A PDZ domain poses a mixed chemical problem: its groove combines exposed backbone and oily side chains with polar, charged surroundings, and a binder must make up for the water it displaces from each. The target here is a PDZ domain of human Na(+)/H(+) exchange regulatory cofactor NHE-RF3, and the binder is an antibody Fv. All structures and binding outcomes below are computed rather than measured.

The target sequence is: ECKLSKQEGQNYGFFLRIEKDTEGHLVRVVEKCSPAEKAGLQDGDRVLRINGVFVDKEEHMQVVDLVRKSGNSVTLLVLDGD

The starting design is: VH: QVQLVQSGAEVKKPGASVKVSCKAFGYSFLFQFIHWVRQAPGQGLEWVGWISPASGATNYAQKFQGRVTMTRDTSISTAYMELSRLRSDDTAVYYCARLLDLEPAMDIWGQGTMVTVSS VL: DIQMTQSPSSVSASVGDRVTIACRASESILIYLNWYQQRPGKAPQLLIYAASELHSGVPSRFSGSGSGTDFTLTINSLQPEDFATYYCQQGDGYPWTFGGGTKLEIK

Folding the sequences together gives this model.
């Protein structure tokens, strides 16, 4: 479980991607020194829950919207891609 | 108000270098990539590369490898693109653009900087 | 590199018309297709990202569809301010690449 906090106007510093031949929503491009990196997100993590809500089977933009609606903090439950 | 403001137009001779600046206002400069895109007169758009303000890491299109250098000064929220050994076909408007949050798209663009390379 | 082929290269239309612009990628880019509008003398502006998502402030007469290799931008009920050049751009892989553009002109 990764708890991300940022200041207003700041990004979390990662992408959510869907990819060919891989299920779910993957964390990609975790920027150095970002809220995402500080919270322990790693490239390839699979996002299972956002603020307790199961999202593994949801459409990409619905998942993105859940992160955006969380304001300046969000809790992600992730599965290590490795 | 979120915006990117670029330095003014430049006229250069072949073989010279140009350095274009891109200053960010209204958002946290550190955590969003700055992309550079150019457009020759009457032509389409061509991606040059990006810089991470946080780490200083860069990624350049192969076409510009060896001639382009992207840097930043985080203390003044400014990104730079320097293009060396200019040729006449480098004449273009050079844009900086901010990466959209969570998506691989460019949501805020600078006004553009015209670089003219002529003898 | 992923090549983006945009068609038509130009189109003439009247205010109120419906216009459709196509963009094809040389390989699957999933949903990572963006559309930009560029008015003469201005910087490009983001219209649509992730194939179909309207960027903030973009009028609802713009819509995008497609996935994989084939994508479409549709403008319903064309307005005078819509006469511009439109570019698609793939954000799936580096280098990011653009279509050749579609110039939309008043008939």
């Amino acid at each position: 479980e990764c708890k991300l906090s940022k200041q207003e106007g700041q990004n979390y510093g990662f992408f959510l991607r869907i990819e060919k031949d891989t299920e779910g929503h993957l964390v990609r491009v975790v920027e150095k020194c970002s809220p995402a990196e500080k919270a322990g997100l790693q490239d390839g993590d699979r996002v299972l829950r956002i603020n307790g809500v199961f999202v593994d089977k949801e459409e990409h933009m619905q998942v993105v919207d859940l992160v955006r609606k969380s304001g300046n903090s969000v809790t992600l439950l992730v599965l290590d891609g490795d | 108000q979120v915006q990117l403001v670029q330095s003014g137009a430049e006229v250069k001779k072949p073989g010279a270098s140009v350095k274009v600046s891109c200053k960010a206002f209204g958002y946290s400069f550190l955590f969003q990539f700055i992309h550079w895109v150019r457009q020759a007169p009457g032509q389409g758009l061509e991606w040059v590369g990006w810089i991470s303000p946080a780490s200083g890491a860069t990624n350049y299109a192969q076409k510009f490898q060896g001639r382009v250098t992207m840097t930043r000064d985080t203390s003044i929220s400014t990104a730079y693109m320097e293009l060396s050994r200019l040729r006449s076909d480098d004449t273009a408007v050079y844009y900086c653009a901010r990466l959209l949050d969570l998506e691989p798209a460019m949501d805020i663009w600078g006004q553009g900087t015209m670089v003219t390379v002529s003898s | 590199d992923i090549q983006m082929t945009q068609s038509p290269s130009s189109v003439s239309a009247s205010v109120g018309d419906r216009v459709t612009i196509a963009c094809r990628a040389s390989e699957s880019i999933l949903i990572y297709l963006n559309w930009y509008q560029q008015r003469p003398g201005k910087a490009p502006q983001l219209l649509i990202y992730a194939a179909s998502e309207l960027h903030s402030g973009v009028p609802s007469r713009f819509s995008g569809s497609g996935s994989g290799t084939d994508f479409t931008l549709t403008i319903n009920s064309l307005q005078p301010e819509d006469f511009a050049t439109y570019y698609c751009q793939q954000g799936d892989g580096y280098p990011w690449t653009f279509g050749g553009g579609t110039k939309l002109e008043i008939k």

Numbering runs sequentially along each chain, without an antibody numbering scheme. Each variant is built on, and compared with, the best design so far, called the baseline.

Does the heavy-chain L100→G/D101→E variant retain less affinity than the starting design? No, it is predicted to hold more, and it becomes the baseline. The start has no reliable placement, but now CDR-H3 settles onto the target. Its E101 rests against target N11, hydrogen-bonds to the backbone of target Y12 and uses its own backbone to bond with target R68, while its G100 only grazes target F15. Glycine's flexibility or glutamate's reach may help, but the two are not tested separately here.

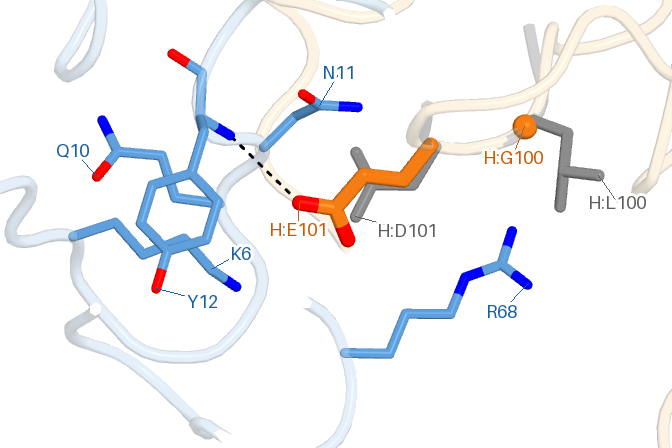
Heavy-chain L100→G/D101→E, with old side chains gray, new ones orange, and target K6, Q10, N11, Y12 and R68 blue. These views use one predicted model apiece and draw its polar contacts as dashes; the text follows the consensus of the predictions, so the two can differ.

Does heavy-chain S28→D/Q32→R gain or lose affinity? It loses a great deal in the prediction. In the baseline's CDR-H1, S28 pairs backbones with target G9 and touches target Q10, while Q32 lies against target N11. With two new charges the antibody has no dependable pose, so contacts cannot say which is responsible.

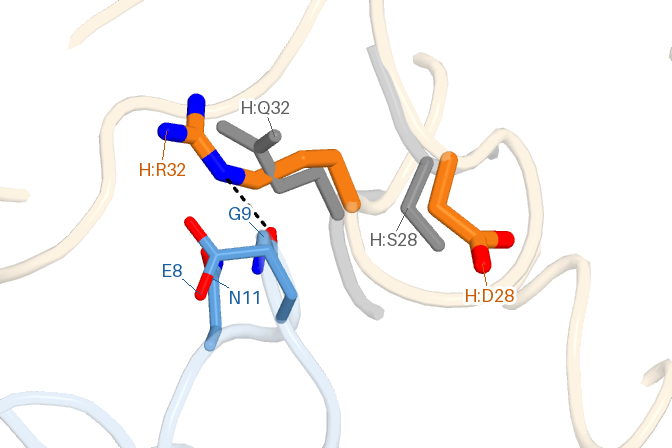
Heavy-chain S28→D/Q32→R near target E8, G9 and N11, with the old binder laid onto the new pose.

Does heavy-chain S28→T/Q32→A/E101→D/P104→F do anything to binding at all? Yes, it weakens predicted binding, and the placement becomes uncertain. The changes shorten two side chains that meet target N11, branch the one beside target Q10 and add a ring where proline has no lasting contact. Any of these could contribute.

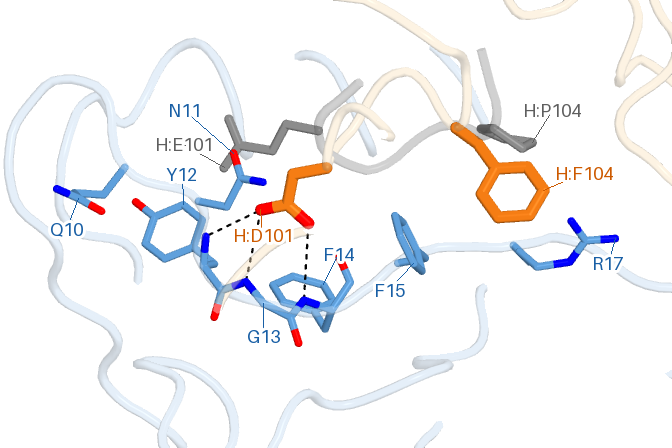
Heavy-chain E101→D/P104→F with target Q10 through F15 and R17.

Does heavy-chain S28→D/A54→S favour or disfavour binding? It is predicted to disfavour it. Heavy-chain A54, in CDR-H2, only brushes target E31 and K32, so serine looks a mild replacement. Yet together with aspartate beside target Q10 it yields no trustworthy pose, and the cause stays unexplained.

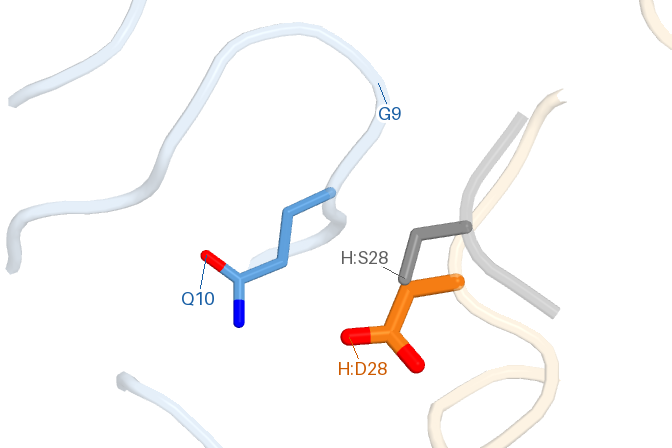
Heavy-chain S28→D beside target G9 and Q10.

How would heavy-chain Y27→S/S28→N/A54→W/E103→S change the interaction? It would be expected to weaken it greatly, and no clear pose emerges. Heavy-chain E103 hydrogen-bonds to target H60 and lies along M61 and V64 of the same helix, which serine is probably too short to do. Tryptophan may also crowd target E31 and K32, but neither effect can be separated from the CDR-H1 changes.

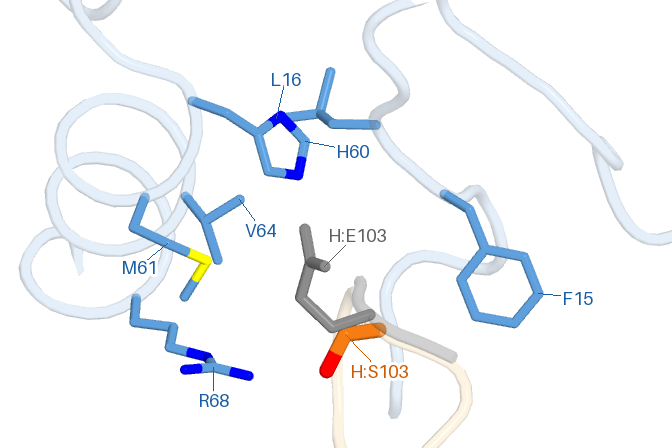
Heavy-chain E103→S with target H60, M61, V64 and R68.

Does heavy-chain A54→H/L102→V retain less affinity than the baseline? Yes, far less by the computation, with no settled placement. Heavy-chain L102 nestles against target F14, V64 and V67 while pairing backbones with target L16. Shorter, branched valine may fill that hollow poorly, although the histidine could also be to blame.

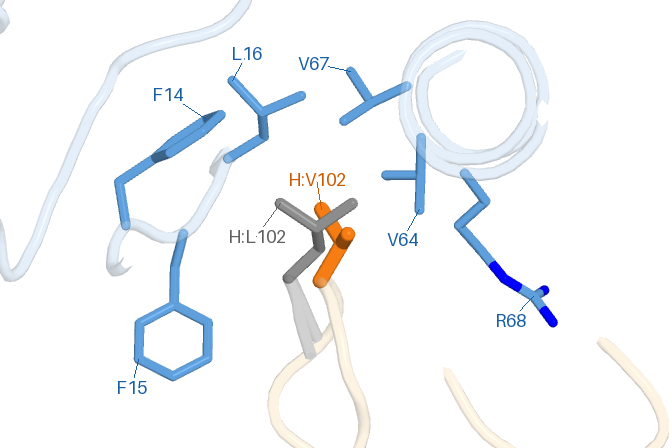
Heavy-chain L102→V among target F14, L16, V64 and V67.

Is affinity gained or lost with heavy-chain S28→D/P53→I/A54→S plus light-chain E53→T? The predicted gain is large, and this variant becomes the baseline. On the heavy chain, S54 now hydrogen-bonds to target E31, D28 keeps serine's contacts, and I53, like proline, has no stable partner. Light-chain T53 touches target M61 more lightly than glutamate does. Elsewhere on the heavy chain, F33 and P104 meet target F15, E101 forms a salt bridge with target K6, and E103 leaves target V64.

Since S28→D/A54→S alone fares worse, one or both changes at the two positions numbered 53 must make the difference, perhaps by reshaping CDR-H2 or removing charge beside a methionine.

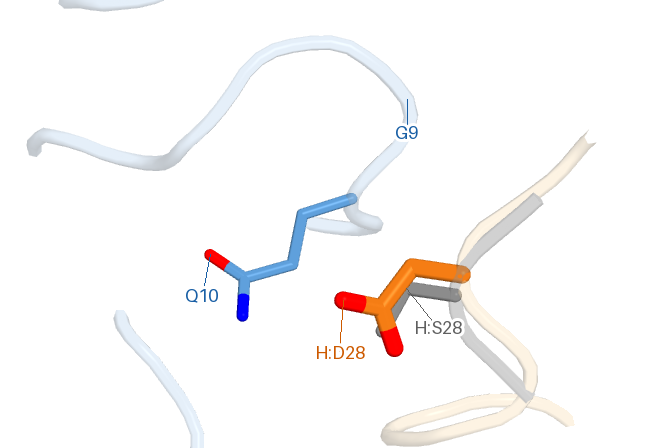
Heavy-chain S28→D next to target G9 and Q10.

Does heavy-chain E101→D plus light-chain G91→S affect binding at all? Yes, modelled binding weakens. Aspartate keeps the contacts with target N11, Y12 and R68 but loses the salt bridge to target K6, plausibly because it is one carbon shorter. Light-chain position 91 skims target R17 either way. New hydrogen bonds to target N11 and F14 do not rescue the pair.

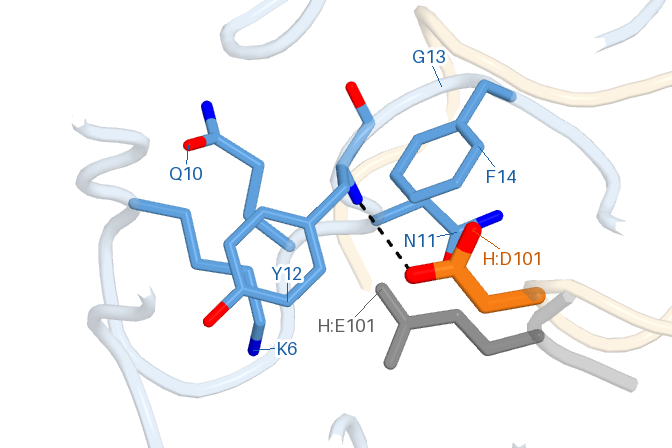
Heavy-chain E101→D with target K6, N11 and Y12.

Is binding favoured or disfavoured by light-chain L30→Y? The prediction disfavours it. This CDR-L1 leucine spans target I18, E19 and K20, whereas tyrosine holds only the last. Light-chain Y32 also loses its packing against target I18, as does heavy-chain P104 against target F15. The larger, flatter side chain seems to fit this loop less well.

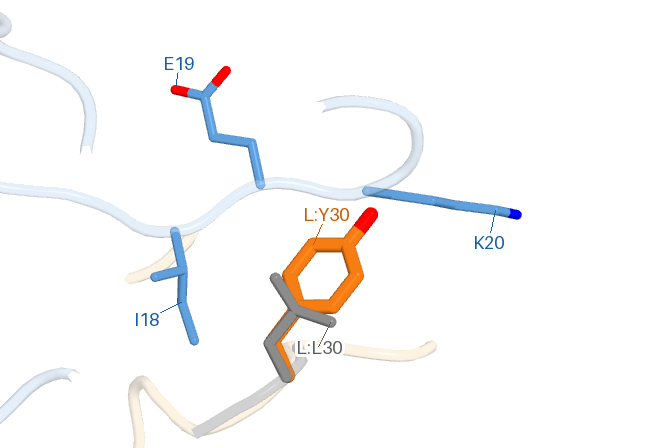
Light-chain L30→Y beside target I18, E19 and K20.

What would heavy-chain F33→I plus light-chain S28→Q do to the interaction? By the prediction, it likely wouldn't change it, so the baseline stays. Isoleucine keeps target F15 but gives up target V29 and E31, while the glutamine turns a glancing contact with target K20 into packing and a backbone hydrogen bond. Loss and gain may cancel, or both may be small.

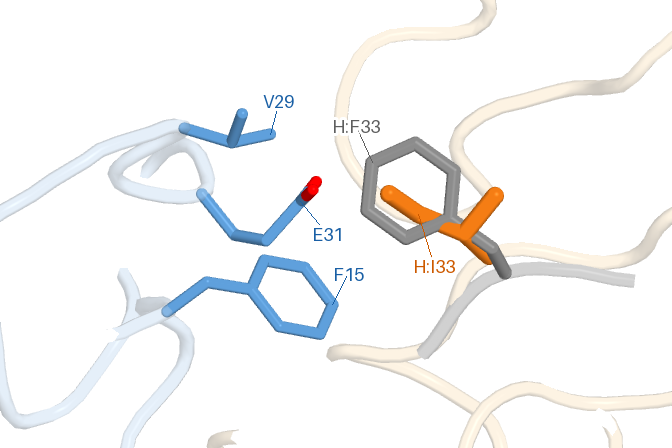
Heavy-chain F33→I with target F15, V29 and E31.

Does heavy-chain A57→D hold less affinity than the baseline? No, its computed affinity is about the same, and the change is not kept. Neither residue at this CDR-H2 position touches the target consistently, so the charge probably stays in water.

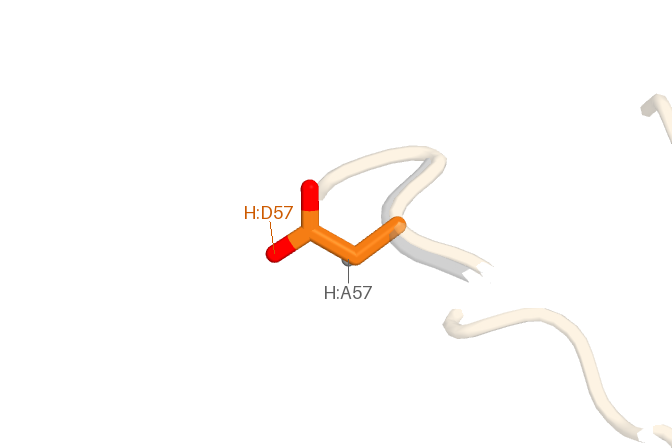
Heavy-chain A57→D, with no target residue close enough to be drawn.

Does heavy-chain E103→M gain or lose affinity? It gains predicted affinity and becomes the baseline. Methionine gives up the hydrogen bond to target H60, keeps target M61 and adds target V64. An uncharged, flexible side chain likely suits this oily helix face better than a carboxylate, which is costly to strip of water. The gain comes despite lost light-chain packing against target H60 and I18.

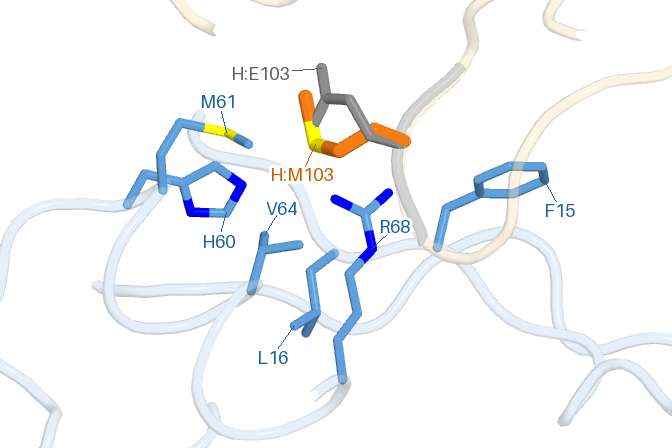
Heavy-chain E103→M with target H60, M61 and V64.

Does heavy-chain D28→S do anything to binding? Not really; it is predicted to be neutral, and aspartate stays. Serine loses a hydrogen bond to target Q10 but still leans on it and pairs backbones with target G9. The acidic side chain appears dispensable here.

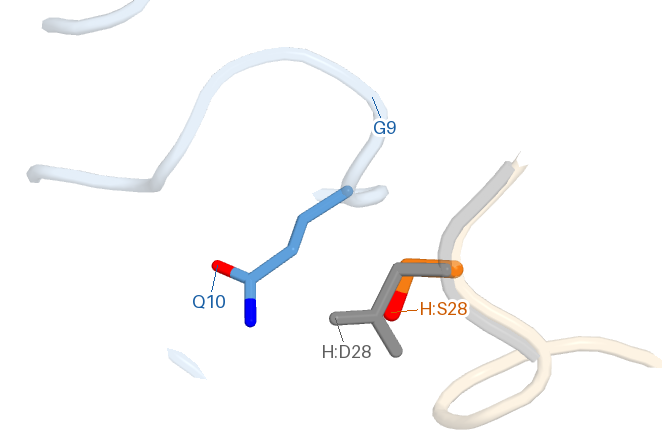
Heavy-chain D28→S beside target G9 and Q10.

Does heavy-chain Q32→F plus light-chain S28→D favour or disfavour binding? It favours modelled binding, and both changes are kept. Phenylalanine lies against target N11 as glutamine does, perhaps offering a broader surface. The aspartate brings a steady contact with target K20, where opposite charges may help, though no salt bridge appears. On the heavy chain, F31 gains a backbone hydrogen bond to target N11 and M103 reaches target H60, while E101 loses its bonds to target K6 and Y12. Those two bonds therefore seem not to be essential. Neither change can be credited alone.

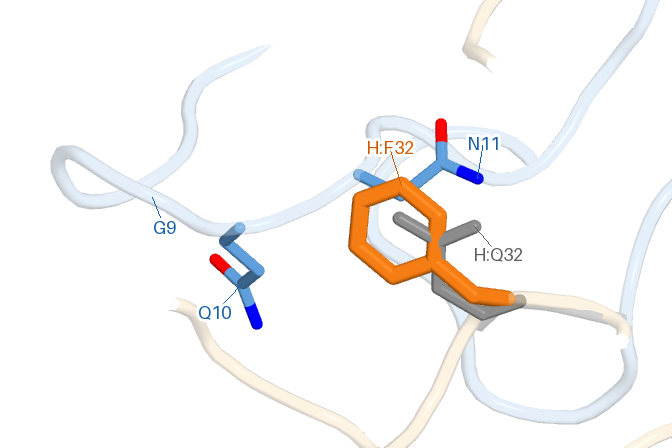
Heavy-chain Q32→F with target G9, Q10 and N11.

How would heavy-chain E101→T plus light-chain Y32→L alter the interaction? It is predicted to weaken it severely, leaving no credible pose. The glutamate engages target N11 and R68, and the tyrosine rests on target R17 while hydrogen-bonding to the backbone of target I18. Threonine has less reach and leucine has neither ring nor hydroxyl, so either could explain the loss.

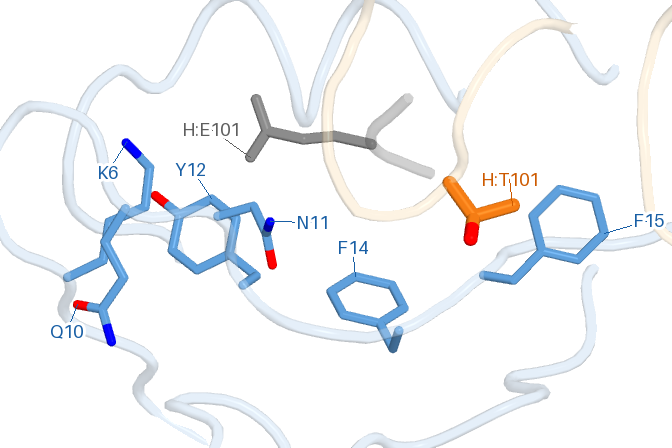
Heavy-chain E101→T with target K6, Q10, N11 and Y12.

The best design overall carries heavy-chain S28→D/Q32→F/P53→I/A54→S/L100→G/D101→E/E103→M and light-chain S28→D/E53→T. It has a confidently modelled interface and is predicted to bind far better than the start.

Its sequence is: VH: QVQLVQSGAEVKKPGASVKVSCKAFGYDFLFFFIHWVRQAPGQGLEWVGWISISSGATNYAQKFQGRVTMTRDTSISTAYMELSRLRSDDTAVYYCARLGELMPAMDIWGQGTMVTVSS VL: DIQMTQSPSSVSASVGDRVTIACRASEDILIYLNWYQQRPGKAPQLLIYAASTLHSGVPSRFSGSGSGTDFTLTINSLQPEDFATYYCQQGDGYPWTFGGGTKLEIK

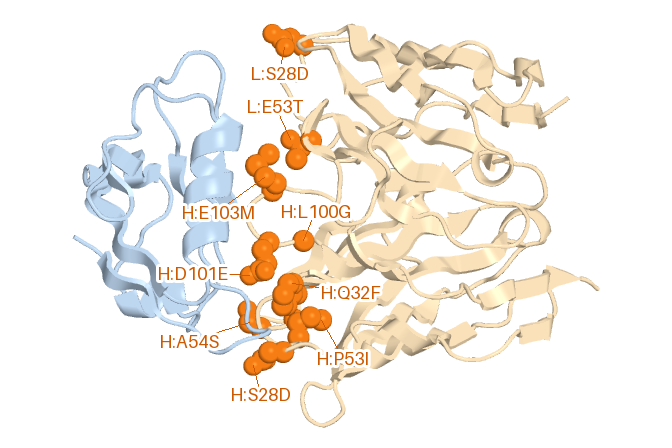
The whole final complex, with the target pale blue, the binder pale orange and side chains that differ from the start as orange spheres.

The predictions favour a heavy chain whose CDR-H3 fills the groove: leucine at 102 against target F14, V64 and V67, methionine at 103 along the target helix, and glycine at 100 followed by glutamate beside target N11. Aromatic rings at heavy-chain 31 to 33 cover the surface around target Q10, N11, F15 and V29, and serines at heavy-chain 52 and 54 hydrogen-bond to target E31. Heavy-chain I53 and light-chain T53 are supported only as a pair.

On the light chain, the favoured design places leucine at 30 against target E19, tyrosines at 32 and 49 against target R17 and R68, and aspartates at 28 and 92 near target K20 and R17. Heavy-chain 28 accepts serine or aspartate in the later baseline, and heavy-chain 57 accepts alanine or aspartate. The predictions argue against tyrosine at light-chain 30 and prefer methionine to glutamate at heavy-chain 103. With less certainty, because these changes come in combinations, they also discourage shorter side chains at heavy-chain 101 to 103, bulky rings at heavy-chain 54, arginine at heavy-chain 32 and the loss of light-chain Y32.